The target is an ester cyclase from the Terrabacteria group, possibly a single domain of it: MFDKKANIAAQEAFGEAVNTGDLDAFDGLVDPKSVDHDPAPGQQPGPEGYKQFFTEMRTAFPDLHIEVENLVADDDQVAFAYTLTGTHEGPFQGHEATGKSVQVRGLQISRFADGKLTERWGSTDEVGILTQLGVN

The starting binder is a 113-residue nanobody, numbered sequentially rather than by an antibody scheme: DVQLQASGGGSVQAGGSLRLSCVASQNVSDIPIMGWYRQVPGSQRERVALIIFGGTNYAGSVEGRFTISRDNAKNSIYLQMNNLKPEDSAVYYCRAYALGSYWGQGTQVTVSS

Modelled complex:
Amino acid sequence: MFDKKANIAAQEAFGEAVNTGDLDAFDGLVDPKSVDHDPAPGQQPGPEGYKQFFTEMRTAFPDLHIEVENLVADDDQVAFAYTLTGTHEGPFQGHEATGKSVQVRGLQISRFADGKLTERWGSTDEVGILTQLGVN
Amino acid sequence: DVQLQASGGGSVQAGGSLRLSCVASQNVSDIPIMGWYRQVPGSQRERVALIIFGGTNYAGSVEGRFTISRDNAKNSIYLQMNNLKPEDSAVYYCRAYALGSYWGQGTQVTVSS
Repeated sequence: MFDKKANIAAQEAFGEAVNTGDLDAFDGLVDPKSVDHDPAPGQQPGPEGYKQFFTEMRTAFPDLHIEVENLVADDDQVAFAYTLTGTHEGPFQGHEATGKSVQVRGLQISRFADGKLTERWGSTDEVGILTQLGVN
Repeated sequence: DVQLQASGGGSVQAGGSLRLSCVASQNVSDIPIMGWYRQVPGSQRERVALIIFGGTNYAGSVEGRFTISRDNAKNSIYLQMNNLKPEDSAVYYCRAYALGSYWGQGTQVTVSS
């Protein structure tokens, strides 16, 4: 059983999969029975839910980037604040591409076991995204 | 800080096999995630295989042909590459996630028809 170093490493690998669009990496990083306490509408359980969500996000924002700003961890969980950036170049929540860039804050708590994500709580400032896109 | 030294690249004919090795400056049993990536000129590095506590993960294009393994006694990870194809030609890099991301030097693999 690994310590907090292992949990941080797993979270770093997850973040890189998001930032590079290598979403099939989630099959090794997310437990099939993982629970998301703050799921996107219609999100499937496990790795497929994250693949679906980030496919949609990267369609809307092909240059999607998540940068970790602050992180705390223990032998069980990782909690972090991040900045999400991207340029709106595809459909997002029913809004066609505006060409505008966004920069918003998000926070997440992730629980890990054996190097795999098992639980998540989290929120990204979606109202901030819509405001910066000028569509609300 | 983790230093990684990759080796074992070379030229083979299609259908052949190679085994890559990566020696770490820390005990590999203490490194939670290690893996192999590859890069073709003009492209970004792509994941080939990861070895994670309790499991492995492969890119779809190599699954069933490549095997990643860990040898704690030799402080190494390996990539056994079987049934090699010309599209597997690339520079291969080993990588560690250990409070940061660390890369080895590349080793060239060339597969000819």

The site is mostly helical. One stretch of the target presents small alanines (A6, A9, A10, A13) among K5, I8, E12 and E16. Another runs from D22 to L29, with the D114–G115 loop nearby. All three CDR loops of the nanobody reach this surface, as does part of its framework.

Every structure and outcome here is a computational prediction, and nothing comes from an assay. Each mutant is compared with the parent sequence, meaning the best design up to that point.

## Mutant 1: Y97F

What happens when Y97 in CDR3 loses its hydroxyl?

Prediction: affinity increases. The tyrosine lies against the target's A9, E12 and A13 and hydrogen-bonds to E16. Phenylalanine keeps the packing without that bond, which suggests the ring matters more than its polar tip on this alanine-rich surface. Y97F joins the parent sequence.

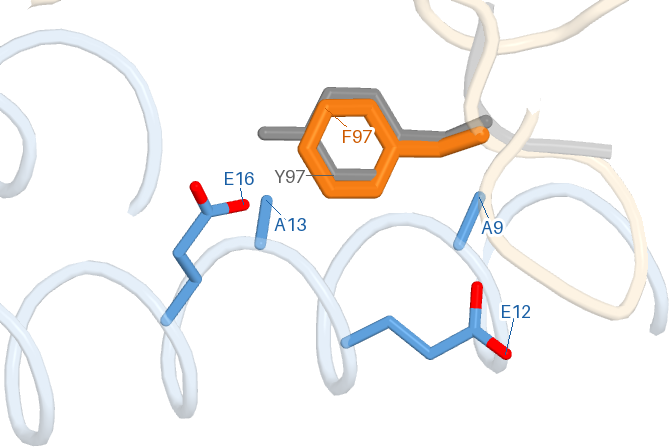
Y97F beside target A9, E12, A13 and E16, with the old side chain gray, the new one orange and target residues blue. Dashes in these pictures mark polar contacts in a single prediction; the text goes by what most predictions agree on, which may be fewer bonds.

## Mutant 2: G55S

How does serine compare with G55 in CDR2?

Prediction: the mutant binds more tightly. Glycine has no steady contact with the target, while serine just grazes its K116. So light a touch explains little, though serine may also steady the loop. G55S is carried forward.

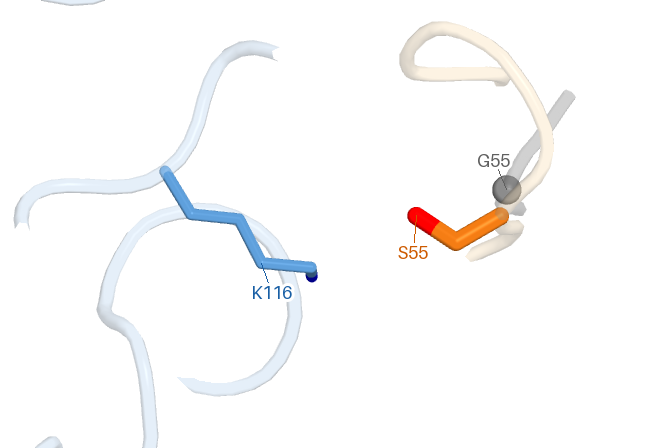
G55S with target K116.

## Mutant 3: N57S

What does shortening N57 in CDR2 to serine do?

Prediction: affinity decreases. Asparagine rests against the target's G28, which serine hardly reaches, and the binder's P32 also loses target F2. Covering a glycine probably takes a longer side chain. N57 stays.

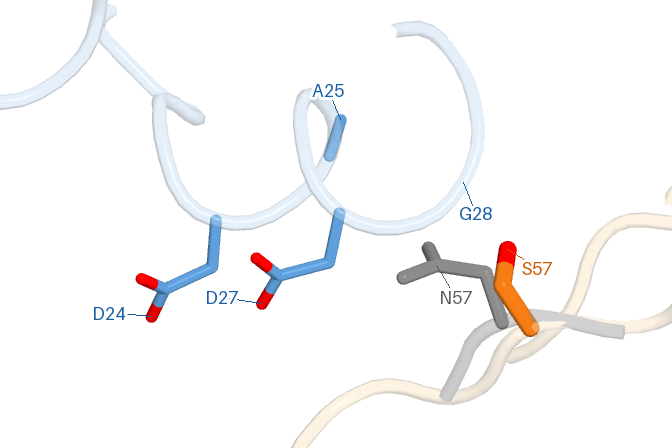
N57S near target D24, A25, D27 and G28.

## Mutant 4: F53G

What follows from swapping F53 in CDR2 for glycine?

Prediction: binding is about the same. The ring contacts the target's F2, A6, D114 and G115, whereas glycine only brushes D114. The contacts don't explain why so much packing can go at no clear cost. The parent sequence keeps F53.

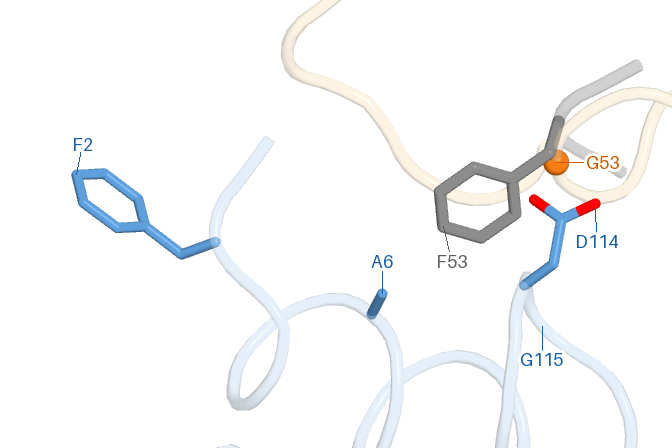
F53G among target F2, A6, D114 and G115.

## Mutant 5: I33H

How does histidine fare in place of I33 in CDR1?

Prediction: the mutant is far less likely to bind. Isoleucine sits against the target's A9 and A10, but with histidine the model cannot place the nanobody reliably. A polar ring may be a poor match for these methyl groups.

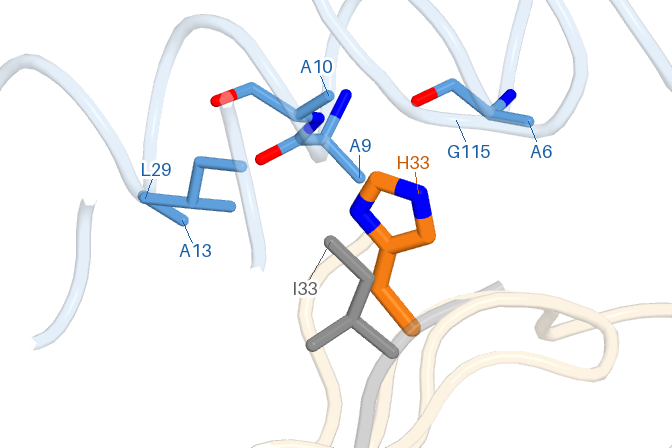
I33H with target A6, A9, A10, A13 and L29.

## Mutant 6: F97K

What if F97 in CDR3 becomes lysine?

Prediction: it scores far below the parent sequence. Phenylalanine covers the target's A9, E12 and A13, while the lysine mutant yields no trustworthy complex. A positive charge might seem suited to the nearby E12 and E16, but it apparently cannot replace a flat, nonpolar face.

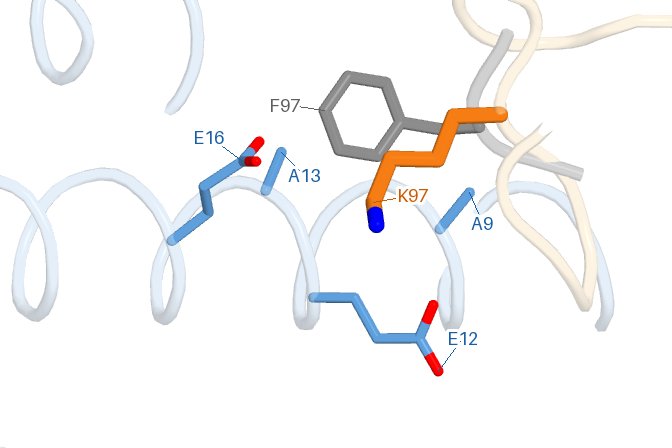
F97K beside target A9, E12, A13 and E16.

## Mutant 7: L99E

What is the effect of glutamate at L99 in CDR3?

Prediction: affinity is essentially unchanged. Glutamate lies along the target's K5 and I8, as leucine does, although the binder's P32 loses target F2. Its carbon stem may supply similar packing while the charge stays in water. L99 remains.

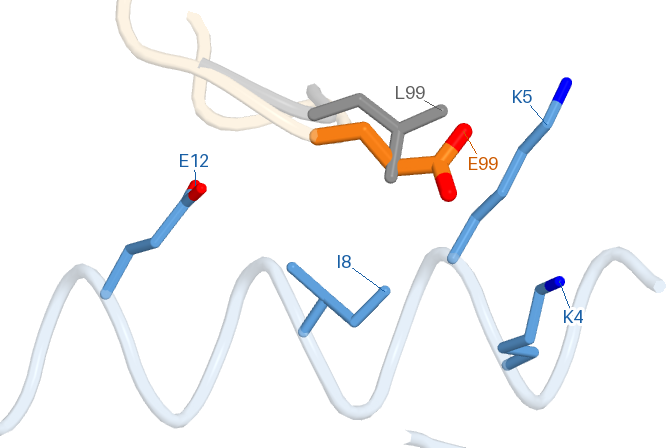
L99E near target K4, K5, I8 and E12.

## Mutant 8: I33P

What does proline do in place of I33?

Prediction: the mutant binds more weakly. Proline keeps the target's A9 but not A10, and its binder neighbor P32 comes away from F2, A6 and A9. In CDR2, F53 gains target D3 and S55 hydrogen-bonds to the backbone of D114. The nanobody seems to shift, with those gains only partly covering the losses in CDR1.

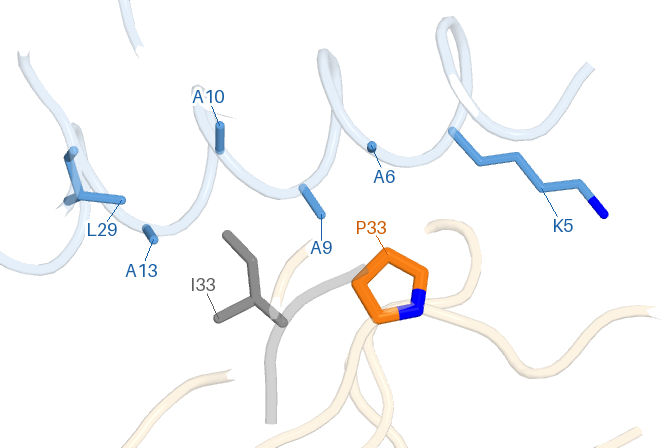
I33P with target K5, A6, A9, A10, A13 and L29.

## Mutant 9: I52G

What happens when I52 in CDR2 is cut back to glycine?

Prediction: affinity decreases. Isoleucine spans the target's G28 and G115, and glycine holds neither. The binder's I33 also loses A10, and F53 loses F2. Target glycines leave room for a bulky partner, and filling that room probably supports the neighboring contacts too.

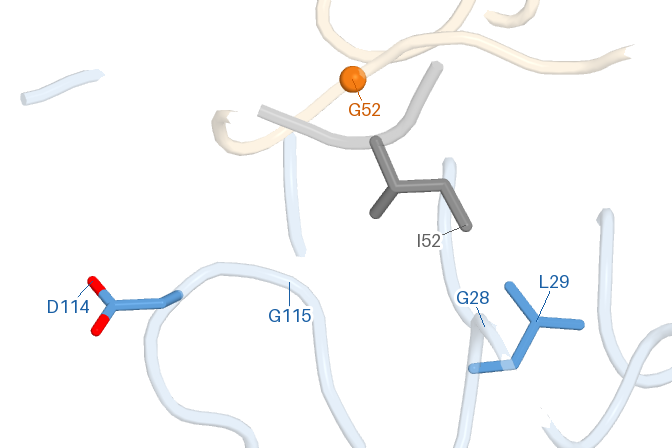
I52G among target G28, L29, D114 and G115.

## Mutant 10: F97D

How does aspartate compare with F97?

Prediction: binding is much less likely. The ring that covers the target's A9, E12 and A13 is gone, and the model finds no dependable binding arrangement. Repulsion from E12 and E16 could contribute, but lysine also does badly here, so losing the ring is the simpler explanation.

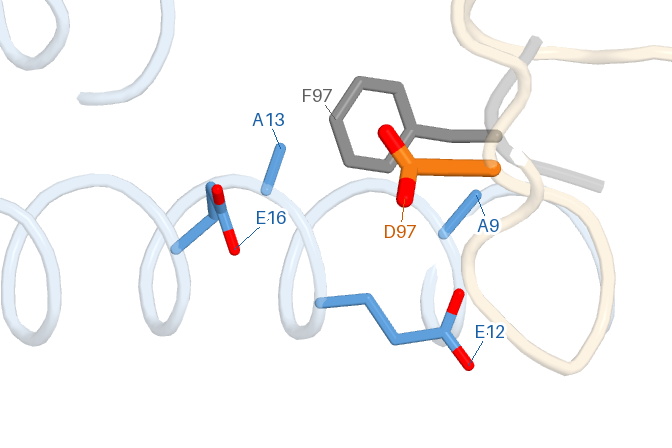
F97D beside target A9, E12, A13 and E16.

## Mutant 11: I33W

What comes of enlarging I33 to tryptophan?

Prediction: the mutant scores far below the parent sequence. Isoleucine's fit against the target's A9 and A10 gives way to a complex too uncertain to interpret. Tryptophan is largely hydrophobic, so its bulk and shape are the likelier problem.

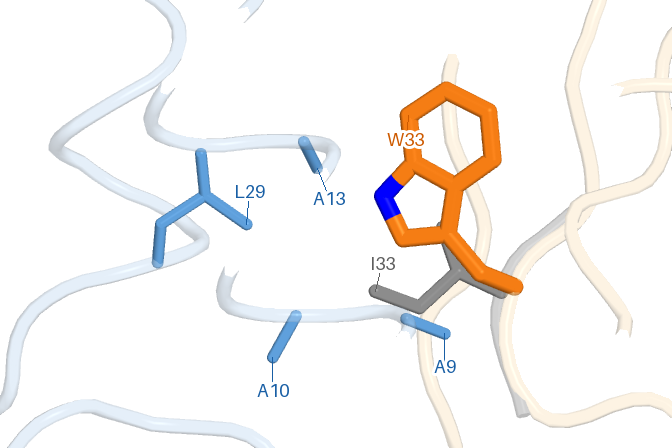
I33W with target A9, A10, A13 and L29.

## Mutant 12: G100L

What does a leucine at G100 in CDR3 change?

Prediction: the nanobody binds more weakly. The glycine backbone hydrogen-bonds to the target's E12, whereas leucine makes only a glancing contact there, and the binder's L99 loses K5. A side chain may disturb the loop shape that presents the backbone to the target.

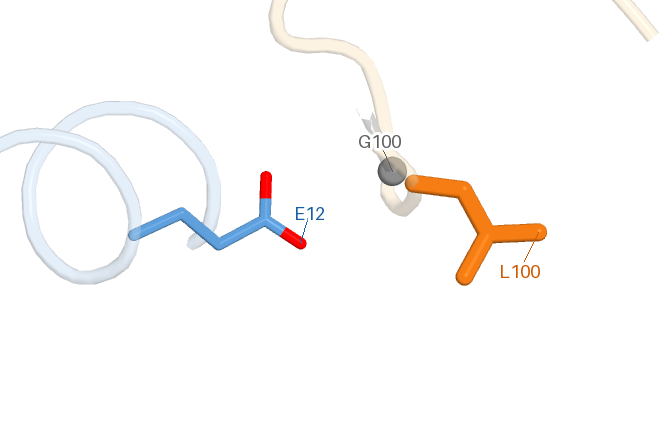
G100L with target E12.

## Mutant 13: S29T

What if S29 in CDR1 gains a methyl group as threonine?

Prediction: it scores about level with the parent sequence. Both residues only skim the target's F2, so this conservative mutation at the rim has little to alter. S29 is retained.

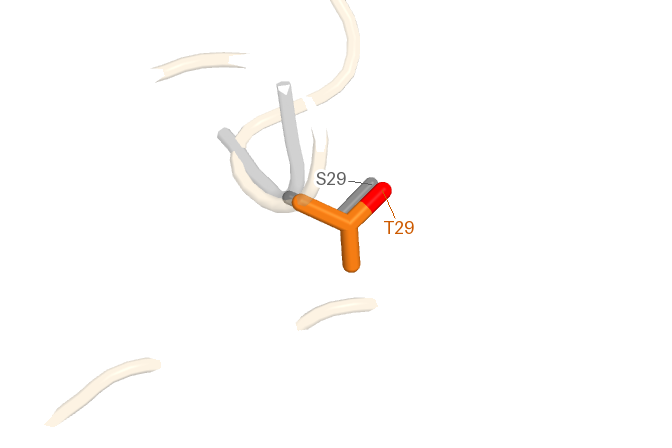
S29T, with no target residue close enough to be drawn.

## Mutant 14: N57M

How does methionine do in place of N57?

Prediction: affinity holds about steady. Methionine keeps the target's G28 and adds A25. Elsewhere, the binder's D30 gains a backbone hydrogen bond to K5 and F53 trades F2 for M1, while P32 loses F2 and R47 loses its packing against D22. These changes may cancel out, and N57 stays.

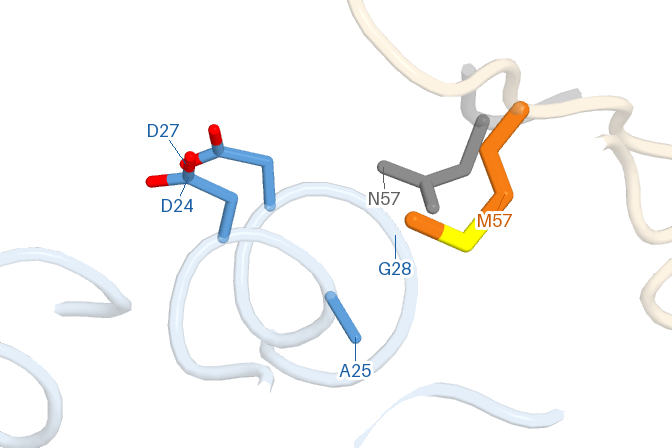
N57M near target D24, A25, D27 and G28.

## Mutant 15: F53E

What is the result of replacing F53 with glutamate?

Prediction: the mutant is less likely to bind. The ring's contacts with the target's F2, A6, D114 and G115 shrink to a faint touch on M1. Since glycine is tolerated here, lost packing alone is an unlikely cause. Placing a negative charge near D114 is a more plausible one.

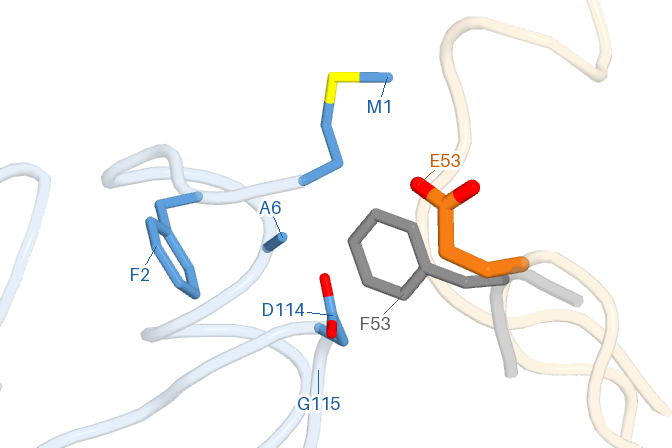
F53E among target M1, F2, A6, D114 and G115.

## Mutant 16: L99N

How does asparagine compare with L99?

Prediction: binding shows no clear change. Leucine lies against the target's K5 and I8, while asparagine only brushes I8 and E12. Together with L99E, this suggests that packing here contributes little. The parent sequence is unchanged.

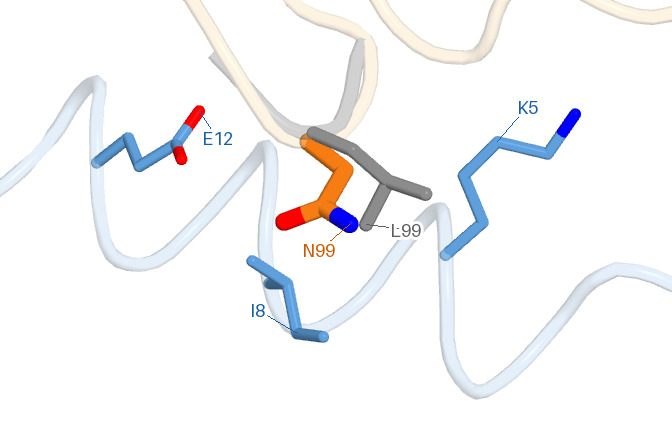
L99N near target K5, I8 and E12.

## Mutant 17: G54E

What happens with glutamate at G54 in CDR2?

Prediction: affinity increases. Neither residue makes a steady contact with the target, and the binder's P32 loses A9, so the contacts do not account for the gain. An effect on loop shape or longer-range electrostatics is possible. G54E enters the parent sequence.

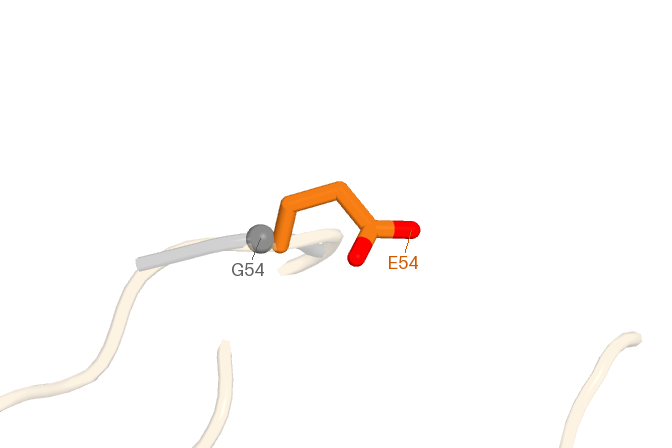
G54E, with no target residue near enough to be shown.

## Mutant 18: I33V

What does trimming I33 by one carbon, to valine, do?

Prediction: affinity decreases sharply. Valine keeps the target's A9 but loses A10, and the framework's Y37 loses a hydrogen bond to E16. With both smaller and larger replacements scoring lower, this spot seems to need isoleucine's particular shape. The contacts don't fully explain why valine costs more than proline.

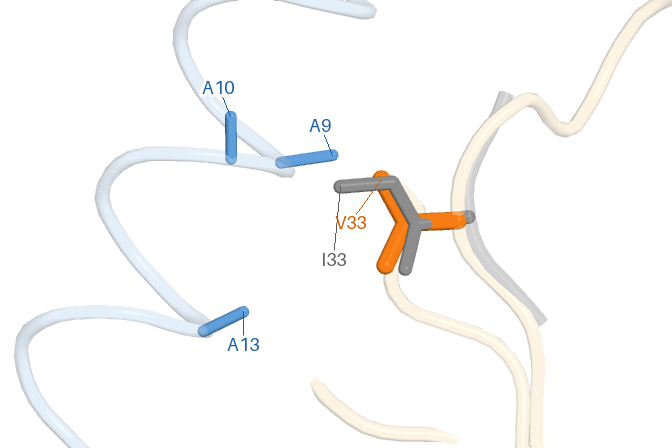
I33V with target A9, A10 and A13.

## The resulting design

The best design carries G54E, G55S and Y97F. It is predicted to bind far more tightly than the starting nanobody, and the model is confident in its interface.

Its sequence is: DVQLQASGGGSVQAGGSLRLSCVASQNVSDIPIMGWYRQVPGSQRERVALIIFESTNYAGSVEGRFTISRDNAKNSIYLQMNNLKPEDSAVYYCRAFALGSYWGQGTQVTVSS

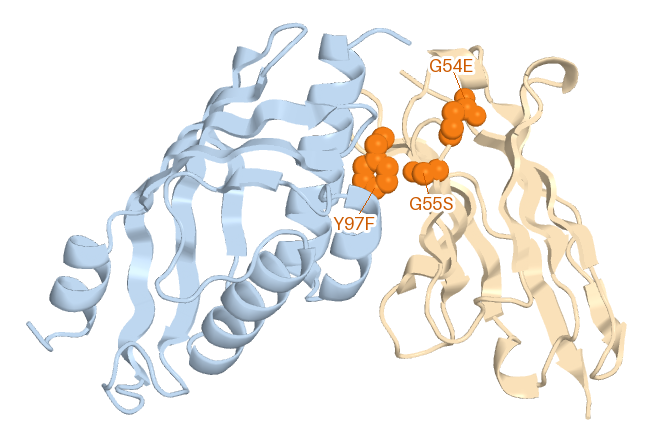
The final complex, with the target pale blue, the binder pale orange and the side chains that differ from the start as orange spheres.

## What this target wants

Above all, the predictions favor well-fitted nonpolar side chains over the target's small residues. Binder position 33 prefers isoleucine against A9 and A10, and position 97 prefers phenylalanine over A9, E12 and A13. Position 52 benefits from isoleucine's bulk against G28, L29 and G115. At position 57, asparagine and methionine both reach G28 and do equally well.

Polar contacts surround this core. Glycine is favored at binder position 100, where the backbone hydrogen-bonds to target E12. In the framework, R47 forms a salt bridge with target D22 and Y37 hydrogen-bonds to E16, which also pairs with R95 of CDR3. These residues are never mutated, so their contribution is untested.

The model also favors E54 and S55 over glycines in CDR2, for reasons the contacts leave unclear, and it tolerates the mutations tried at 29 and 99. It argues against a charge at 97, glutamate at 53, shrinking 52 or 57, leucine at 100, and every replacement tried for I33.